Designing a minibinder against a Vibrio chalcone isomerase domain-containing protein

The target was a chalcone isomerase domain-containing protein from Vibrio, and the binder was a 69-residue minibinder with two helices.

Target sequence: MLTCGISYISMLKAAVPVELVASRWHDWPIVGQATLSWILFDIYTAQLRTPTGQYQESQDISPHPMALEITYLRAISRQELIEATQNQWRKLGIASTISQAGLANLQQIFPNILSGDRLVYVSDGKDGEFFFYRQQEDERSIGKISDEAFNDAFLSIWLSPQTEYLMLRNQLIGVNRQ

Starting binder: NEREEIEKMLEEANKKMKKLEKKMAKLFEKYAKSENIEDDPEFQKKFKKLKKKYEKIQEEQAILLEKMQ

Here is the predicted structure of the unmutated complex.
Amino acid sequence: MLTCGISYISMLKAAVPVELVASRWHDWPIVGQATLSWILFDIYTAQLRTPTGQYQESQDISPHPMALEITYLRAISRQELIEATQNQWRKLGIASTISQAGLANLQQIFPNILSGDRLVYVSDGKDGEFFFYRQQEDERSIGKISDEAFNDAFLSIWLSPQTEYLMLRNQLIGVNRQ
Amino acid sequence: NEREEIEKMLEEANKKMKKLEKKMAKLFEKYAKSENIEDDPEFQKKFKKLKKKYEKIQEEQAILLEKMQ
Repeated sequence: MLTCGISYISMLKAAVPVELVASRWHDWPIVGQATLSWILFDIYTAQLRTPTGQYQESQDISPHPMALEITYLRAISRQELIEATQNQWRKLGIASTISQAGLANLQQIFPNILSGDRLVYVSDGKDGEFFFYRQQEDERSIGKISDEAFNDAFLSIWLSPQTEYLMLRNQLIGVNRQ
Repeated sequence: NEREEIEKMLEEANKKMKKLEKKMAKLFEKYAKSENIEDDPEFQKKFKKLKKKYEKIQEEQAILLEKMQ
């Protein structure tokens, strides 16, 4: 007797806030795009997206939200992904406590990769989430990260000024004047 | 077990790929001072041989990874 149909109609109209739809990473503009190659093998293409379409360089690797999308061009095992991450963190001088904890997390998150798979890391600047697409299949959330040290260390692989992939970094962040 | 056997084969494939990667990297180092590495017939002959072996193992890896999904 207290409630009527007005309540459920209002709830249905407010069930999907416009901000939630507008905040989805694939609607964000592309900042830049690059291909990672080793010797004469293309390994993956990468795209960086931010809400503004710009990456603001600062002392903070992740000063704003961003999405890093990796599209793989070959099969790669989970172990190869873990080893590559470990090697890059070692070269970047990431503290061993951060890298050990980070690698343990990635062992639970990273899938085996087939050609055409996509792995997307979406960060709000502190915390992040991994999304995985097996080729043409629908999106799956495969892990959330509530660890700012991990977020910065992981994104540093591509975005640190000390990355060994400076050309890839410049293309991803849009500074190369394509 | 079939899954255990596939995992063992993946480990073996990874070891073979790492050995070939080292050989290809050493080959590039040997020819690093060449101005025309792409046109060097000795480099091209050696690199194509290593590349074919590497690509065959990559194909095997892809098949094994598909069986694991």

The target's site included a hydrophobic stretch (W38, I39, L40, F41), a loop and helix running from R74 to E83, and loop residues N112, L114 and R134. All structures and effects here were computed by comparing predicted interfaces, and none was measured. Mutated positions are always the binder's.

1. The first design changed F to Y at position 47, K to I at 51 and E to D at 55. F47 had rested on the target's I39 and L40, and K51 on F41, which E55 grazed. This binder was predicted to stick far worse than the start. It could not be placed reliably, leaving the cause unclear.

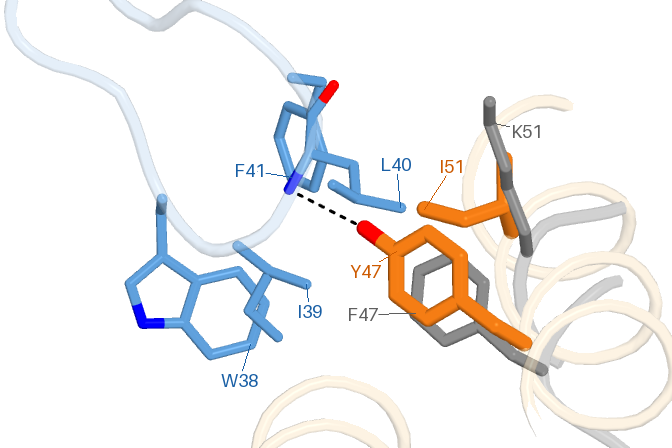
F47Y and K51I near the target's I39, L40 and F41, with old side chains gray, new ones orange and target residues blue. Only one of the repeated predictions is pictured each time, with dashes for its possible hydrogen bonds; the discussion ignores those that don't recur across predictions.

2. Next came K to Q at position 18 and L to F at 65. K18 had formed a salt bridge with the target's E83, while L65 lay against A75, S77 and N112. According to the model, the pair greatly decreased binding, and no dependable complex emerged. Lost charge or added bulk could have been responsible.

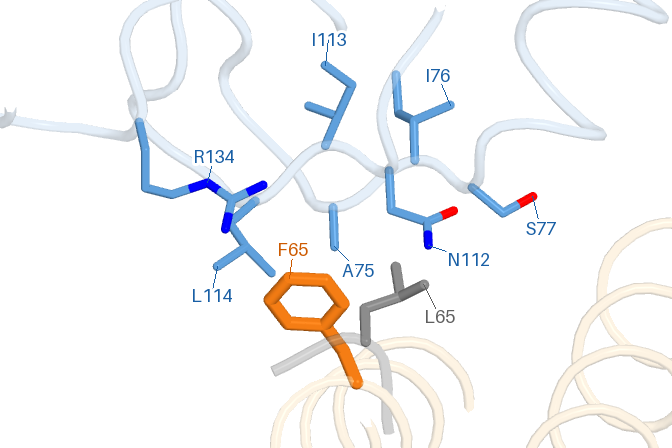
L65F, overlaid on the earlier pose, near the target's A75, S77 and N112.

3. This design changed Y to R at position 54 and Q to V at 61. Both originals had hydrogen-bonded to the target's R74, with Y54 also touching F41 and Q61 bonding to E80. Engineered into the start, the mutations sharply loosened predicted binding and left the placement uncertain. Arginine may have repelled R74, and valine's side chain cannot hydrogen-bond.

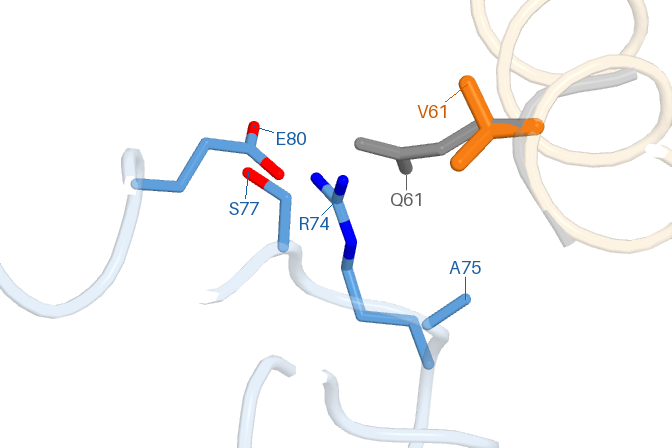
Q61V, overlaid on the earlier pose, near the target's R74 and E80.

4. The mutations were N to Y at position 14, F to V at 47 and L to S at 65. N14 had brushed the target's E80, F47 had met I39 and L40, and L65 had met A75, S77 and N112. The binder was expected to stick far worse, and its position was unresolved. Shrinking two hydrophobic side chains plausibly cost buried surface.

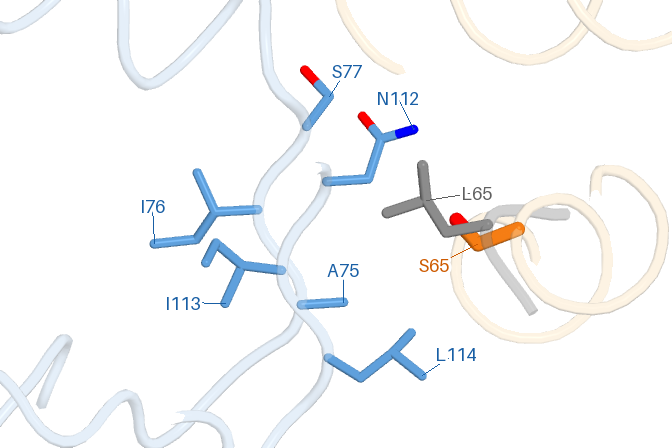
L65S, overlaid on the earlier pose, near the target's A75, S77 and N112.

5. Here N went to D at position 14, by the target's E80, and L to I at 65, against A75, S77 and N112. In the model, binding increased, and both mutations were kept. D14 hydrogen-bonded to the target's S77 despite sitting against the like-charged E80. I65 contacted N112 and L114, and the binder's Q61 gained contact with A75. Either the new bond or isoleucine's fit may have helped.

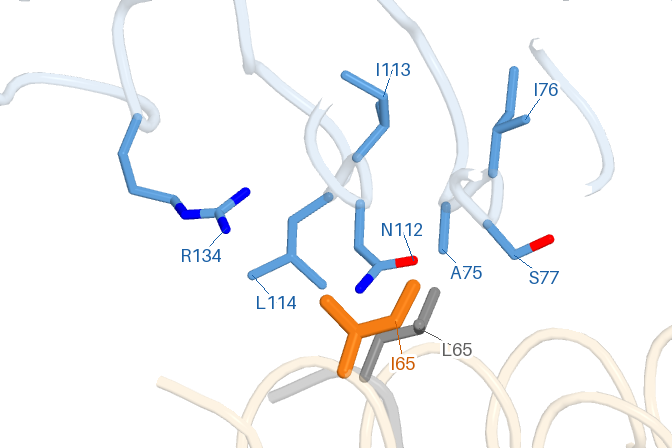
L65I near the target's N112 and L114.

6. A single mutation, A to S at position 25, altered a residue that skimmed the target's I39. Engineered into the best design so far, it roughly preserved predicted binding and was not kept. Serine only grazed W38 and I39, probably too lightly to matter.

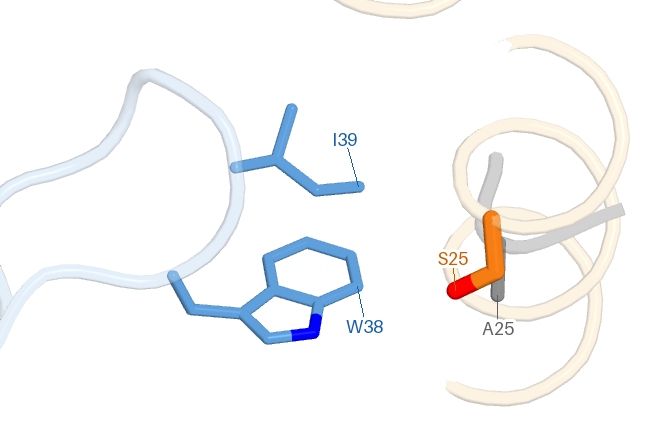
A25S near the target's W38 and I39.

7. This design changed D to N at position 14, K to F at 18 and Q to Y at 69. These had contacted the target's S77 and E80, E83, and R134, respectively. It was predicted to stick far worse than the best design so far, with no trustworthy placement. As in design 2, the lysine that paired with E83 was gone, though again not alone.

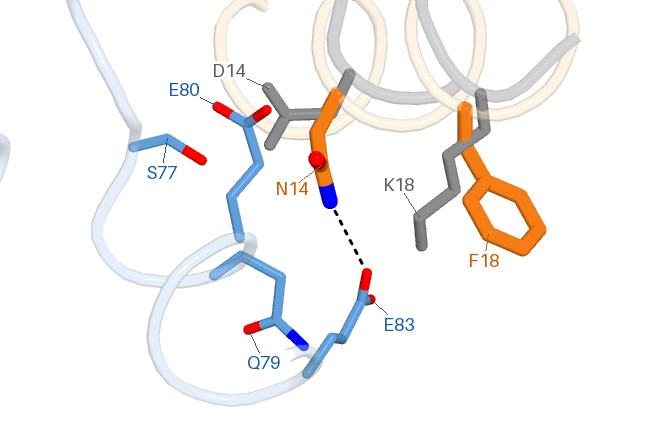
D14N and K18F near the target's S77, E80 and E83.

8. Next were L to A at position 10, F to L at 28 and F to Y at 47. L10 had brushed the target's N112, F28 had touched I39, and F47 had covered I39, L40 and F41. Computed binding decreased steeply, and the model settled on no clear arrangement. Tyrosine's hydroxyl might suit that greasy patch poorly, but it was never tested alone.

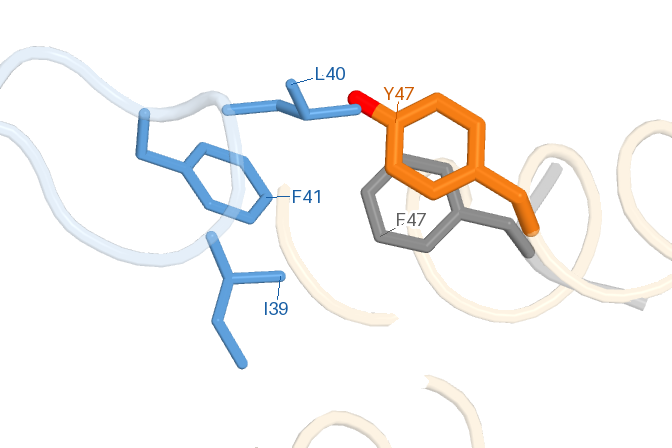
F47Y, overlaid on the earlier pose, near the target's I39, L40 and F41.

9. The mutation A to F at position 62 replaced a residue in faint contact with the target's A75 and L114. It greatly loosened predicted binding. The ring did lie against L114, so contacts alone did not explain the drop; the gap may have been too narrow for it.

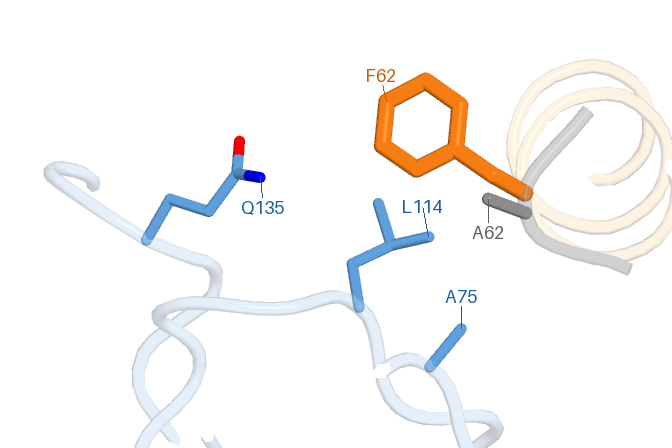
A62F near the target's A75 and L114.

10. This design changed D to R at position 14, which had bonded to the target's S77, and A to W at 62, beside A75 and L114. The binder was expected to stick far worse. R14 traded S77 for contacts with Q79 and E80 and a salt bridge to E83, while W62 met L114. Given design 9, bulk at 62 was the likelier cause.

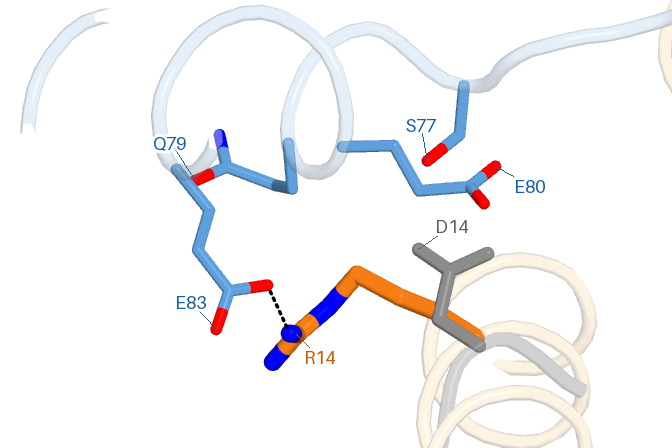
D14R near the target's S77, Q79, E80 and E83.

11. Next, M went to I at position 24, where methionine had lain against the target's W38 and F41. According to the model, binding increased greatly, and the mutation was carried forward. I24 touched both rings and added I39, so its rigid, branched shape probably fitted the patch more snugly. The binder's E21 gained a salt bridge to R74 and Q58 a hydrogen bond to the A75 backbone, while F47 lost I39 and Q61 lost A75.

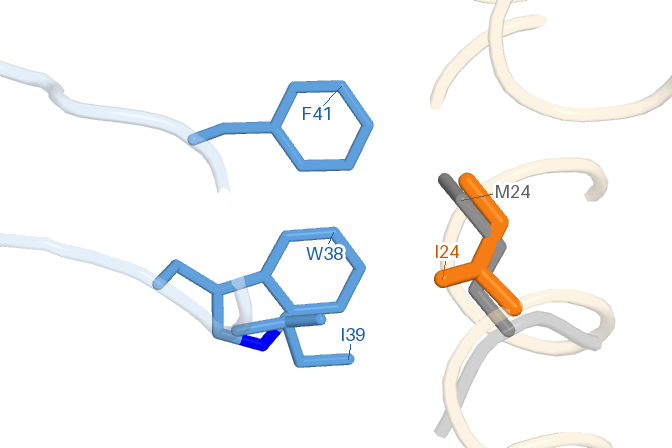
M24I near the target's W38, I39 and F41.

12. The mutations were E to L at position 21, K to A at 51 and Q to D at 61. E21 had engaged the target's W38 and R74, K51 had lain on F41, and Q61 had bonded to R74 and E80. Added to the best design so far, they markedly loosened predicted binding. L21 kept W38 but lost the salt bridge, A51 hardly reached F41, and D61 put negative charge beside E80. Each could have contributed.

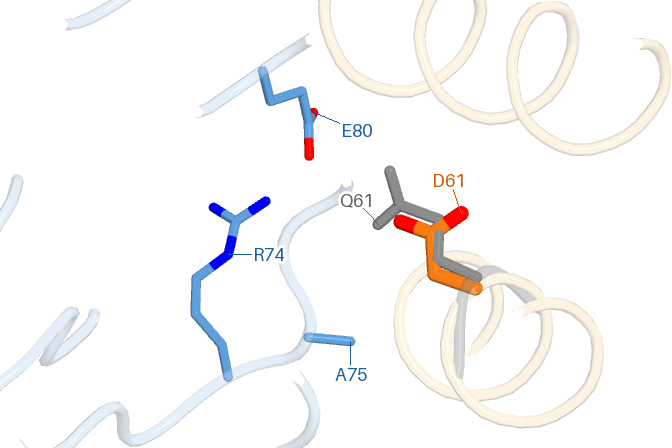
Q61D near the target's R74, A75 and E80.

13. This design changed D to S at position 14, F to L at 28 and E to Q at 66. The originals had contacted the target's S77 and E80, I39 and L40, and L114, respectively. It was predicted to stick worse. S14 bonded to E80 instead of S77, L28 retained only I39, and Q66 stayed on L114. The binder's F47 regained I39, but L10 lost S77, I24 lost F41 and E21 lost its salt bridge, suggesting a looser overall fit.

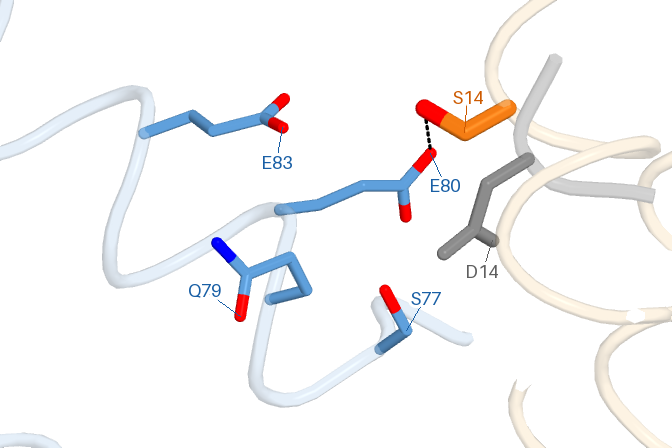
D14S near the target's S77 and E80.

14. Next came M to F at position 17, Q to D at 58 and Q to K at 61. M17 had grazed the target's R74 and E80, Q58 had contacted R74 and A75, and Q61 had bonded to R74 and E80. Modelled binding increased, and all three were kept. F17, D58 and the unchanged Y54 lay against R74, D58 and K61 bonded to the A75 backbone, and K61 formed a salt bridge with E80. Together, these probably outweighed K61's closeness to the positive R74.

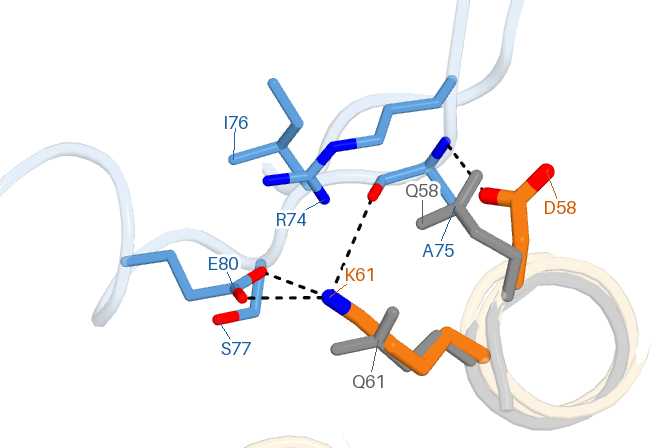
Q61K and Q58D near the target's R74, A75 and E80.

15. Here Y went to R at position 54 and I to W at 65. Y54 had bridged the target's F41 and R74, and I65 had rested on N112 and L114. The mutations loosened predicted binding drastically, and the binder sat differently. R54 bonded to the A75 backbone but lay against the like-charged R74, while W65 ended up at L40. Repulsion, bulk or both may have displaced it.

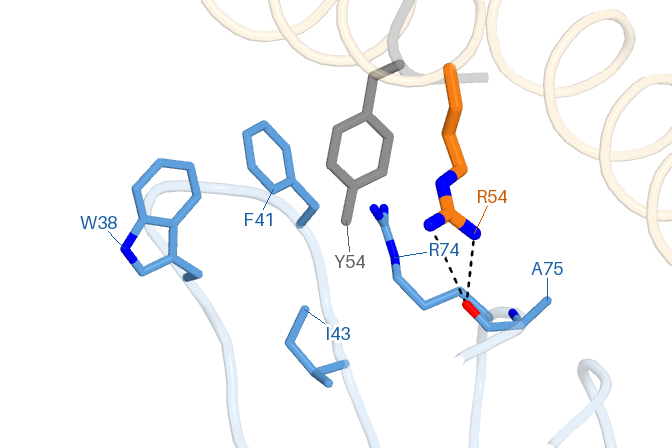
Y54R near the target's F41, R74 and A75.

16. The mutation Q to D at position 69 replaced a residue that touched and hydrogen-bonded to the target's R134. This binder was expected to stick about as well as the best design so far, and the change was not kept. D69 formed a salt bridge with R134, perhaps an even trade at an exposed chain end.

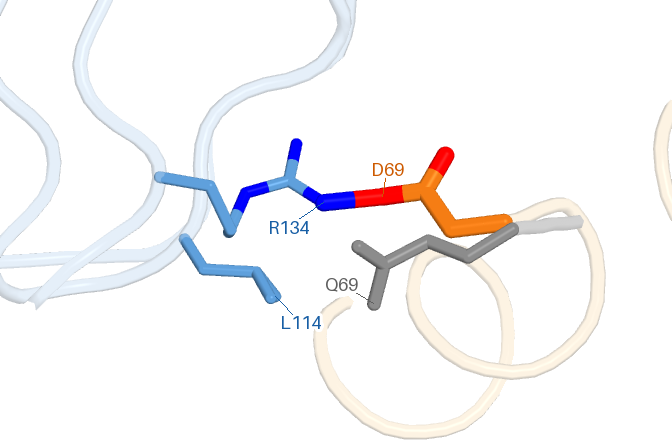
Q69D near the target's L114 and R134.

The best overall was design 14, carrying D14, F17, I24, D58, K61 and I65. It was predicted to bind far better than the start, with a confidently modelled interface.

Final binder: NEREEIEKMLEEADKKFKKLEKKIAKLFEKYAKSENIEDDPEFQKKFKKLKKKYEKIDEEKAILIEKMQ

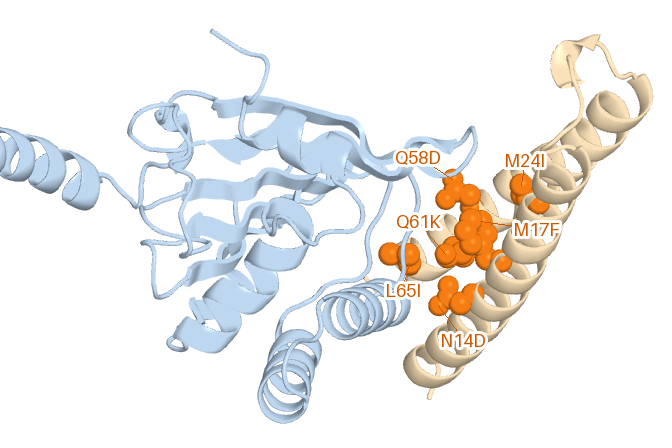
The final complex, with the target pale blue, the binder pale orange and side chains differing from the start as orange spheres.

The predictions favored hydrophobic cover for the target's W38 to F41. Isoleucine at binder position 24 gave the only isolated gain, alongside F28, F47 and the long side chain of K51. Around the target's R74, they favored aromatics at 17 and 54, with D58 and K61 bonding to the A75 backbone. Binder lysines at 61 and 18 complemented the target's E80 and E83, D14 bonded to S77, and the medium-sized I65 suited N112 and L114. The choices tried at 25 and 69 mattered little.

The clearest thing to avoid was a large aromatic at binder position 62. Arginine at 54, aspartate at 61, aromatics at 65, and replacing K18 or F47 also accompanied large predicted losses, but only in combination with other mutations.